# A nanobody against a PTS glucose transporter subunit IIA

The starting design was a nanobody modelled against subunit IIA of the PTS glucose transporter from Ancrocorticia populi, using both its loops and its framework to make contact.

Target sequence: MRNPPAREILNLGVFQSGEVMALTDKNNDPQAGEPANTIEVASPLAGKVIPLAEIPDGDFSSGGLGAGVGIDPTSRTVVAPDDGEVLLAFPTGHGVGLRLDSGVELLIHVGIDTINMQGKGFTIAVAQGERVSAGQTLITFDTQAIVGAGFSPITPITITNQAQFVGVEQAAAGEVAQGEGLLRVTPRA

Starting nanobody: QVQLVESGGGLVQAGGSLRLSCAASGFIYRSDIMGWYRQAPGKEREFVAAISLLTDITYYADSVKGRFTISRDNAKNTVYLQMNSLKPEDTAVYYCAVRRLRPRRDERRRMYWGQGTQVTVSS

Co-folded model of the target and the binder:
């Protein structure tokens, strides 16, 4: 039913089984306050922050593709939040998966159902296996093309290996600038 | 089901202004996008402007940017298109549309369309 995101994401390996995310046993107590060793994940785009549950796609909003947020973009580029490696570059250019040097694996999916645009309006500047640096452009996208074709440009940003961490918290609310802290990830001790 | 009723079209001289309204009834979700499309005779329907009901972020086709402004009135479930500096090439039937994004249950994607309102810009 929800084929376009689910089909694309099934090719990503570790989190294609959503079950790891939904079924992971979290034995740890909730964190109180900020732990000393939290990882901050910077925002890959500018826009208004959308709580995960409000993302208009059930696979994302249910948490099945990881904890995170959405961004309704006011910019037209996706940049790497930190140094890392490209795990996946979607052939149609609307999404990218990264492994950041911190160990966080991040999925950035520009728009909702945008696989159905068949690459129109997207330019991906990186390939699978490529090293990237913080601030490096990964995707350029045409927001007007997305909206004009009848799709939402809301961009889920999710941590696909969250099971390896104690918790994931939203670090920004309201508007966020590209490169501003967006998510806070708590590693296991 | 969503029902959309456009109003405000008419005949105007080039350089003039019109304000279109779209009154929506039925279920409108906060995550929906409302917008305007237009179709001139013998041409494909084309995107004009849209507004996200979640964030109030607005989007415009390049051909209207700077001349048209989309806005909304939450209290009345109404979206407006202010059209300034009108040109003869703006002549078209203007359609209000709602892009229903999929909820968590098994609903399909769909666009809901109004019946359209004629805008004619004479030189």
């Amino acid at each position: 039913m929800r084929n376009p995101p689910a089909r694309e994401i099934l090719n990503l390996g570790v989190f294609q089984s959503g079950e790891v995310m939904a079924l992971t046993d979290k034995n740890n107590d909730p964190q109180a306050g900020e732990p000393a060793n939290t990882i901050e994940v910077a925002s890959p785009l500018a826009g208004k922050v959308i709580p995960l549950a409000e993302i208009p796609d059930g696979d994302f909003s249910s948490g099945g593709l990881g904890a995170g947020v959405g961004i309704d973009p006011t910019s037209r580029t996706v940049v790497a939040p930190d140094d890392g490696e490209v795990l996946l570059a979607f052939p149609t250019g609307h999404g990218v998966g990264l492994r950041l040097d911190s160990g966080v694996e991040l999925l950035i999916h520009v728009g909702i159902d945008t696989i159905n645009m068949q690459g129109k309006g997207f330019t991906i500047a990186v390939a699978q296996g490529e090293r990237v640096s913080a601030g490096q452009t990964l995707i350029t996208f045409d927001t007007q093309a997305i909206v004009g074709a009848g799709f939402s440009p809301i961009t889920p940003i999710t941590i696909t290996n969250q099971a390896q961490f104690v918790g994931v918290e939203q670090a920004a609310a309201g508007e966020v600038a590209q490169g501003e802290g967006l998510l806070r990830v708590t590693p296991r001790a | 089901q969503v029902q959309l009723v456009e109003s405000g079209g008419g005949l105007v001289q080039a350089g003039g202004s019109l304000r279109l309204s779209c009154a929506a009834s039925g279920f409108i979700y906060r995550s929906d996008i409302m917008g305007w499309y237009r179709q001139a005779p013998g041409k494909e329907r084309e995107f004009v402007a849209a507004i996200s009901l979640l964030t109030d972020i607005t989007y415009y086709a390049d051909s209207v940017k700077g001349r048209f402004t989309i806005s909304r009135d939450n209290a009345k479930n109404t979206v407006y298109l202010q059209m300034n500096s009108l040109k003869p090439e703006d002549t078209a039937v203007y359609y209000c549309a709602v892009r229903r994004l999929r909820p968590r249950r098994d609903e399909r994607r769909r666009m809901y369309w109004g019946q359209g309102t004629q805008v004619t810009v004479s030189s």

Residues are numbered sequentially along each chain, not by an antibody scheme. All structures and binding changes described here came from computer prediction, and none was measured at the bench.

The nanobody's CDR2 lay across a target strand surface formed by Lys48, Ile50 and Asp72, and its Ser52, Thr55 and Tyr59 each hydrogen-bonded to that aspartate. Framework residues Tyr37 and Phe47 rested on a target helix at Val147 and Gly148. CDR3 met the following target loop at Gly150 and Ser152 and reached across to Asp113. Each variant was made from, and compared with, the best design up to that point, called the baseline.

## The CDR1 and CDR3 edges

Ser31→Thr, in CDR1, left predicted affinity about level. The serine had only grazed target Pro56, and the slightly larger threonine brushed Glu54 as well. Elsewhere, binder Arg109 lost its salt bridge to target Asp113 and binder Arg110 came near the like-charged target Arg2, with no evident net cost. The baseline was kept.

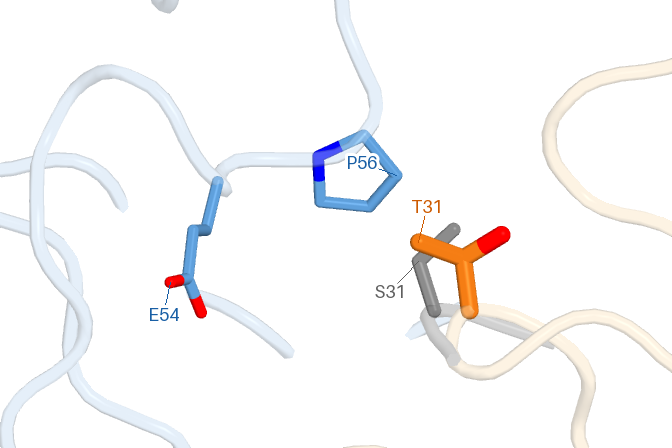
Ser31→Thr beside target Glu54 and Pro56, with the old side chain gray, the new one orange and target residues blue. These views use one predicted model apiece and draw its polar contacts as dashes; the text counts only contacts that most of the models share.

Ser31→Gly together with Arg104→Glu in CDR3 was predicted to impair binding. The variant could not be placed on the target with confidence. Ser31 had made only a glancing contact and Arg104 no steady one, so the contacts did not explain the loss.

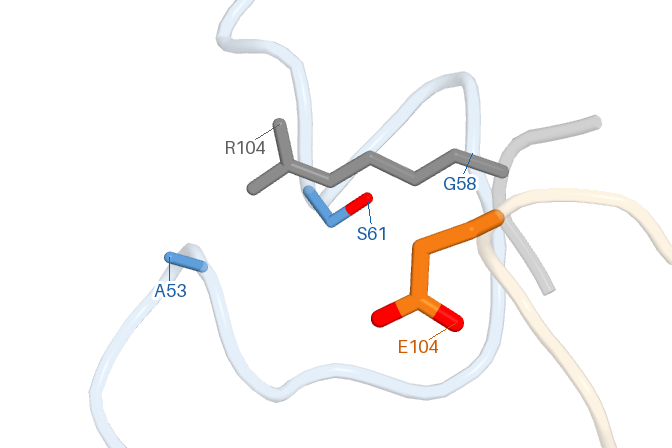
Arg104→Glu near target Ala53, Gly58 and Ser61.

With Arg109→His, the predicted stability of the complex was essentially unchanged. The arginine had lain against target Asp113 and formed a salt bridge with it, whereas the shorter, mostly neutral histidine made no lasting contact. That ion pair apparently contributed little in this design, and the arginine stayed.

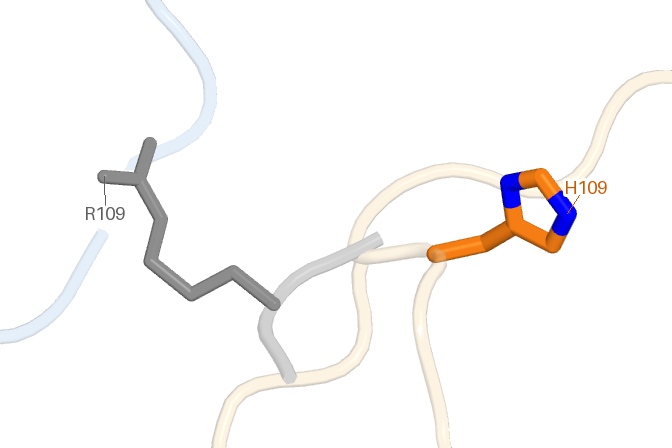
Arg109→His, with the old binder overlaid on the new pose and no target residue near enough to draw.

## CDR2 and the surface around target Asp72

The pair Tyr59→Ala and Met111→Thr was inferior by the score and yielded no reliable pose. Tyr59 had hydrogen-bonded to target Asp72 and covered Thr143, Val147 and Pro153, while Met111 in CDR3 had merely skimmed target Gly150. Alanine may have been too small to cover that largely nonpolar patch, though the two swaps were not separated.

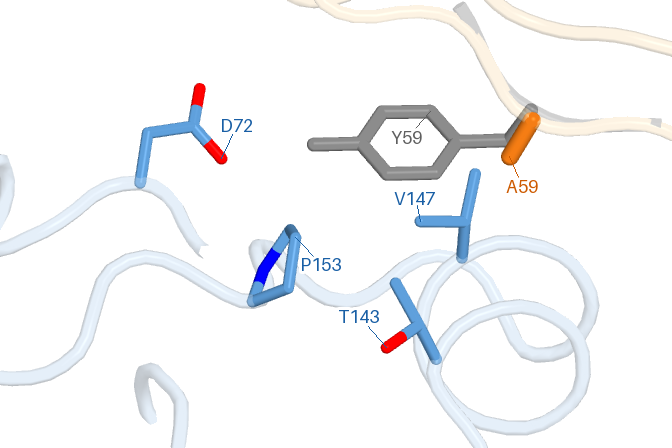
Tyr59→Ala, overlaid on the baseline pose, with target Asp72, Thr143, Val147 and Pro153.

Predicted affinity was lower for Thr55→Val with Leu101→Pro, and the placement became uncertain. Thr55 had packed against target Lys48 and Asp72, bonding to the first through its backbone and to the second through its side chain. Valine has a similar shape but lacks the hydroxyl. Proline, replacing a CDR3 leucine that had rested on target Pro56 and Ser152, could also have distorted the loop.

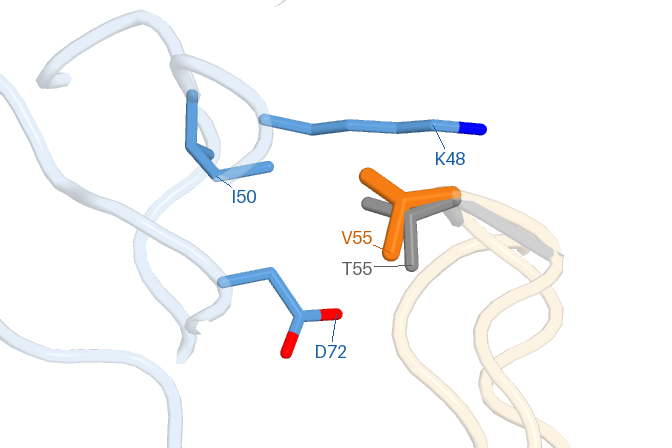
Thr55→Val, overlaid on the baseline pose, with target Lys48, Ile50 and Asp72.

Thr55→Lys and Ile57→Met were together predicted to destabilize the complex. No dependable pose emerged. Both original residues had sat against target Lys48 and Asp72, with the isoleucine also touching Thr74. A lysine might pair with the aspartate, but it would also bring a long, positive side chain next to the target's own lysine.

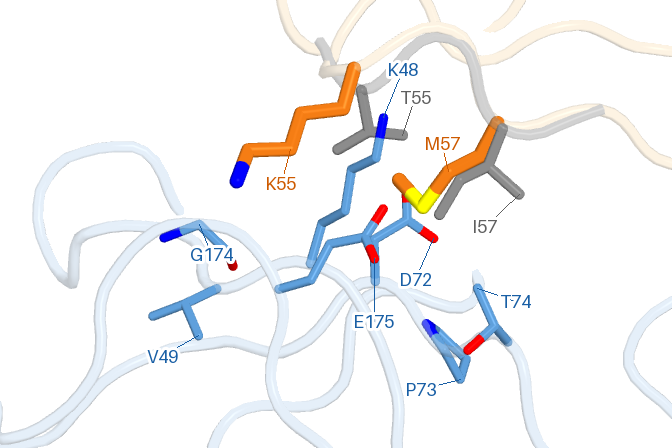
Thr55→Lys and Ile57→Met, overlaid on the baseline pose, near target Lys48, Asp72 and Thr74.

Thr55→Asp with Ile57→Leu likewise gave lower predicted affinity and an unresolved binding mode. The leucine only changed the branching at position 57, but the aspartate put a carboxylate where a hydroxyl had bonded to target Asp72. Since either charge at position 55 had accompanied a loss, the simplest inference was a preference for a small, neutral hydrogen-bond donor.

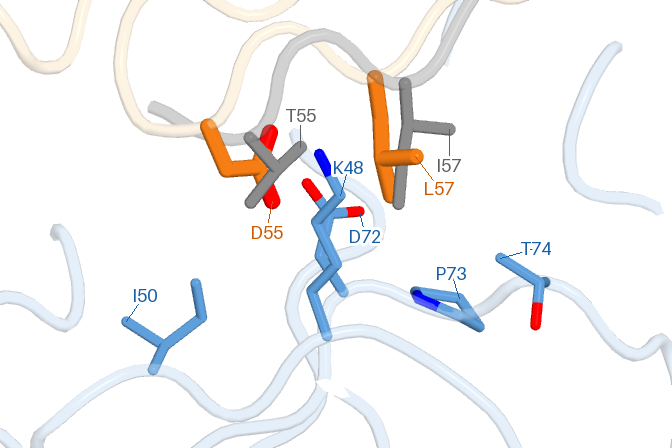
Thr55→Asp and Ile57→Leu near target Lys48, Ile50, Asp72 and Thr74.

Combining Ser52→Asn with Tyr59→Arg was predicted to impair binding. Both swaps replaced hydroxyls that had bonded to target Asp72. The new side chains could in principle donate such bonds, yet the model found no convincing arrangement. Arginine may have suited the nonpolar surface of target Val147 and Pro153 poorly, and the baseline stood.

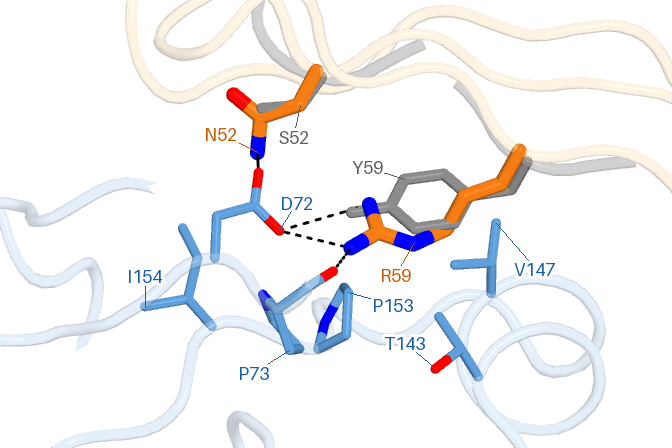
Ser52→Asn and Tyr59→Arg near target Asp72, Thr143, Val147 and Pro153.

## The target's helix and loop from Thr143 to Ile154

Ser52→Leu with Leu101→Gln was predicted to improve binding. Position 52 gave up its hydrogen bond to target Asp72 and packed instead against the nonpolar Pro153 and Ile154. Gln101 kept contact with target Ser152 and added hydrogen bonds to the backbone of Gly150 and Ser152, although binder Tyr37 lost its bond to the backbone of target Val147. Each new side chain seemed well matched to its surroundings, and neither could be credited alone. This variant became the baseline.

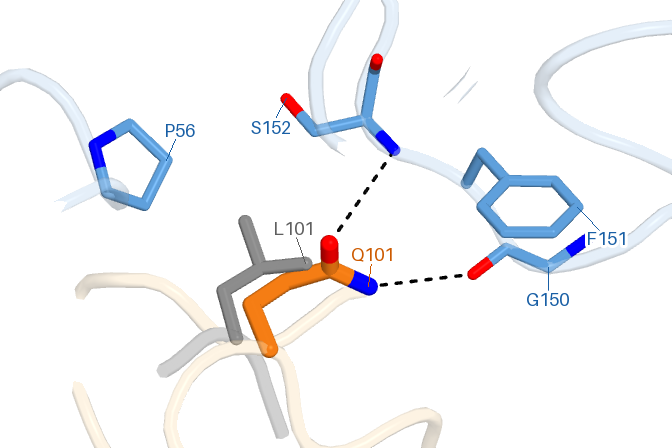
Leu101→Gln beside target Pro56, Gly150, Phe151 and Ser152.

Predicted affinity was far lower with Thr55→Trp and Tyr59→Met, and no pose could be trusted. The pair removed both hydroxyls still bonded to target Asp72. Tryptophan was probably also too bulky for the spot that threonine had filled among target Lys48, Ile50 and Asp72.

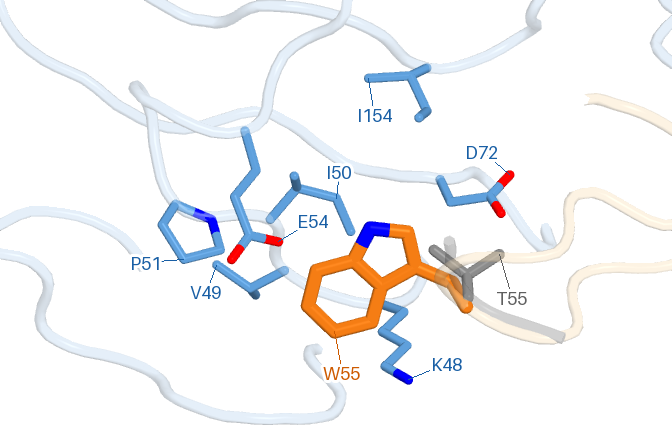
Thr55→Trp, overlaid on the baseline pose, among target Lys48, Ile50, Glu54 and Asp72.

The variant carrying Tyr59→Val and Arg99→Asn was far superior by the score. Val59 lost the bond to target Asp72 and the contact with Pro153, but sat against Thr143, Gln144 and Val147 on the helix. In CDR3, Asn99 preserved the arginine's packing and backbone hydrogen bond at target Gly150 with a shorter, uncharged side chain. Binder Tyr37 gained packing on target Gly148 and binder Asp62 a hydrogen bond to target Gln144, while Leu52 slipped off target Ile154.

The tyrosine hydroxyl was therefore dispensable here. A compact, branched side chain may have let the framework settle against the helix in a way that alanine, arginine and methionine had not, though each of these variants included a second swap. Val59 and Asn99 both entered the baseline.

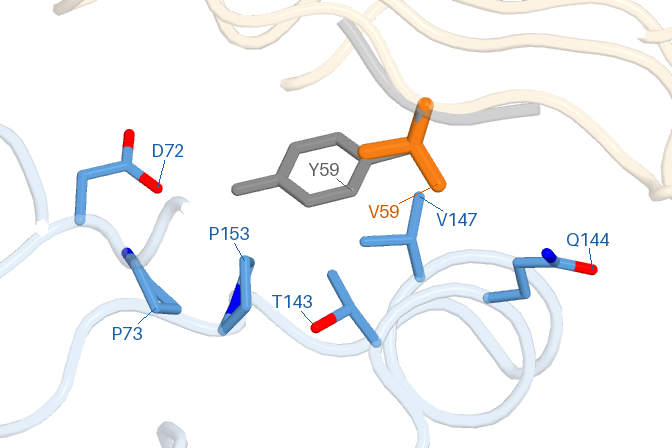
Tyr59→Val with target Asp72, Thr143, Gln144, Val147 and Pro153.

## The rim near target Ile50 and the acidic patch

Leu54→Tyr plus Asp106→Tyr made no appreciable difference to predicted binding. The CDR2 ring kept the leucine's contacts with target Ile50 and Glu54 and added Pro51, while CDR3 position 106 had no steady contact in either form. Binder Arg109 gained a salt bridge to target Asp113, and Gln101 lost its bond to target Gly150. Neither swap was retained.

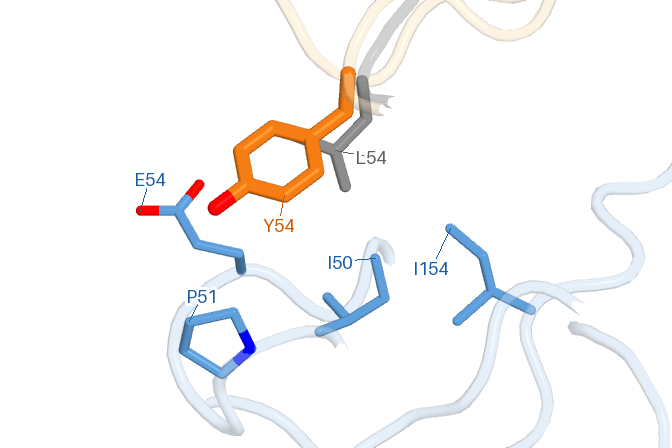
Leu54→Tyr beside target Ile50, Pro51, Glu54 and Ile154.

Ile28→Leu with Arg102→Tyr was predicted to destabilize the complex severely. Position 28, in CDR1, made no persistent contact before or after. In this baseline, however, CDR3's Arg102 had formed salt bridges with target Asp57 and Asp113, and tyrosine offered only packing on Pro56. Losing the positive charge between those carboxylates was the likeliest cause.

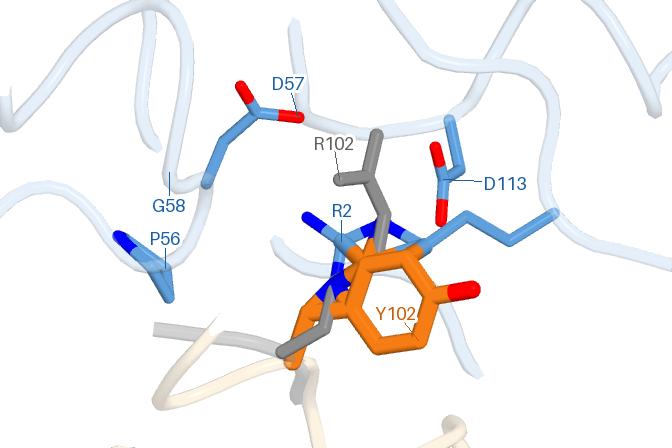
Arg102→Tyr near target Pro56, Asp57, Gly58 and Asp113.

Phe27→Val and Leu54→Phe together lowered predicted affinity. Phe54 touched target Ile50, Pro51 and Glu54, just as tyrosine had, and position 27 in CDR1 had no steady contact either way. The contacts left this loss unexplained, but in neither variant had an aromatic ring at position 54 brought a predicted gain.

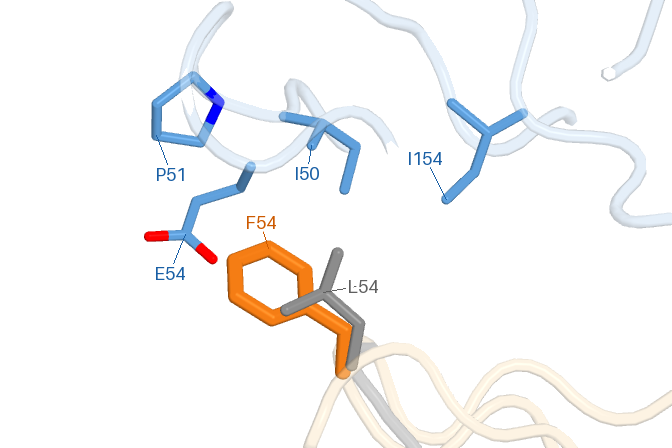
Leu54→Phe beside target Ile50, Pro51, Glu54 and Ile154.

For Arg105→Phe with Asp106→Asn, the score was much the same. Phenylalanine kept the arginine's packing on target Gly58 but gave up its salt bridge to Asp59. Position 106 again made no stable contact, and binder Ser31 gained packing on target Pro56. This salt bridge appeared more expendable than those of Arg102, and the baseline was unchanged.

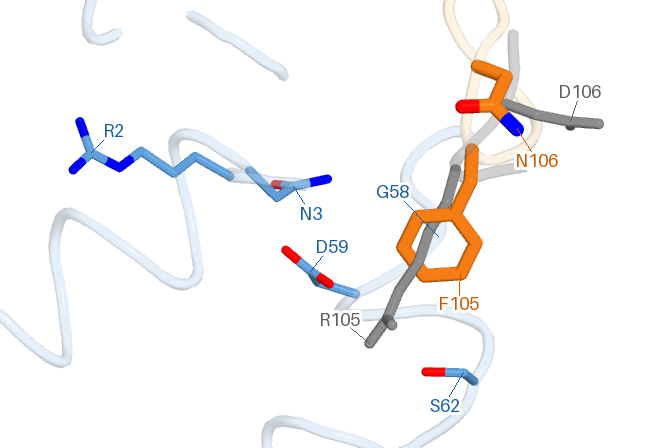
Arg105→Phe and Asp106→Asn near target Gly58, Asp59 and Ser62.

## The loops facing target Asp72 and Asp113

Ile57→Ser, made on its own, was predicted to improve binding greatly. The isoleucine had pressed a hydrocarbon side chain against the charged target residues Lys48 and Asp72. Serine instead hydrogen-bonded to Asp72, as the methionine and leucine side chains tried earlier could not have done, which plausibly explained much of the gain. Across the interface, binder Arg102 added a backbone-to-backbone bond with target Gly58 and a salt bridge to Asp59. Ser57 was carried forward.

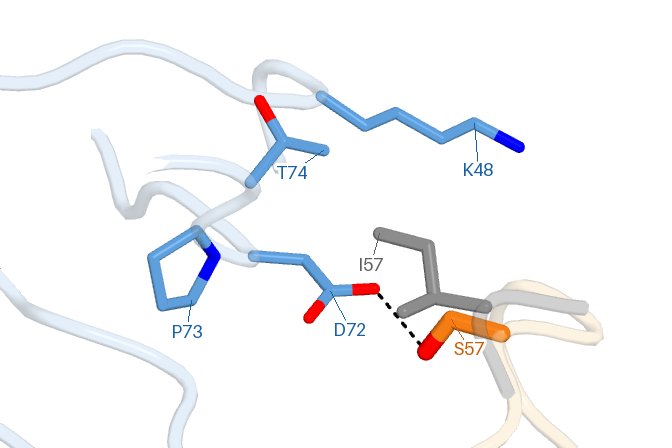
Ile57→Ser beside target Lys48, Asp72, Pro73 and Thr74.

The single swap Arg109→Asn gave lower predicted affinity and was not kept. By this stage the arginine lay against target Asp113 and Phe151 and bonded to the backbone of Gly150, whereas asparagine scarcely reached the first two. Binder Arg102 also lost its new links to target Gly58 and Asp59 and its packing on Asp113. Histidine had been tolerated in the starting design, so Arg109 may have become important only once it made these wider contacts and helped position CDR3.

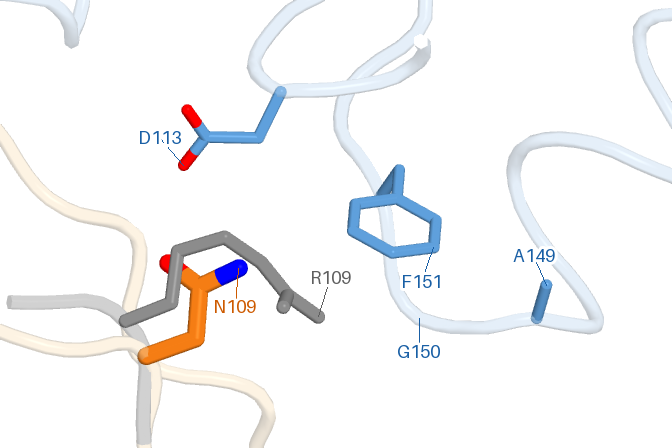
Arg109→Asn near target Asp113, Ala149, Gly150 and Phe151.

## What the target wants from a binder

The best design carried Ser52→Leu, Ile57→Ser, Tyr59→Val, Arg99→Asn and Leu101→Gln. It was far superior to the start by the score, and its interface was predicted with confidence.

Final nanobody: QVQLVESGGGLVQAGGSLRLSCAASGFIYRSDIMGWYRQAPGKEREFVAAILLLTDSTVYADSVKGRFTISRDNAKNTVYLQMNSLKPEDTAVYYCAVNRQRPRRDERRRMYWGQGTQVTVSS

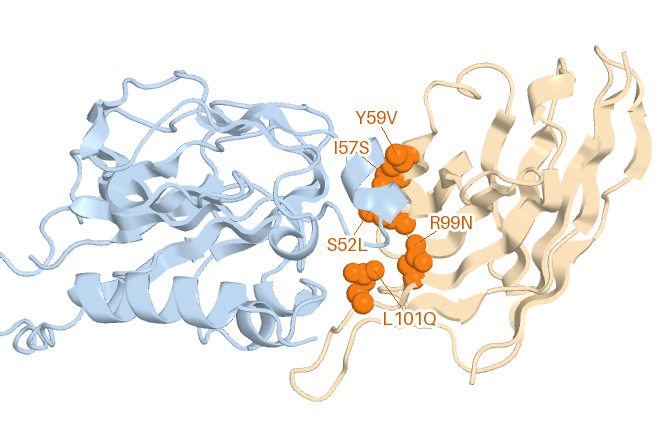
The final complex, with the target pale blue, the binder pale orange and side chains that differ from the start shown as orange spheres.

The predictions favored small hydroxyl side chains at binder positions 55 and 57, facing target Asp72. They favored aliphatic residues on the nonpolar surface nearby, with Leu52 on target Pro153 and Val59 on the helix, alongside the framework's Tyr37 and Phe47. Neutral amides at binder positions 99 and 101 suited the target loop at Gly150 and Ser152, although the swaps at 52, 59, 99 and 101 were assessed only in pairs. The target's acidic patch of Asp57, Asp59 and Asp113 appeared to call for arginine at binder position 102, supported by Arg109.

The predictions argued against hydrocarbon at binder position 57, against removing the charge at 102 and against shortening 109 in the finished interface. Every variant that replaced Thr55 was also predicted to bind less well, though each carried another swap. The side chains tried at binder positions 31, 54, 105 and 106 offered no predicted gain.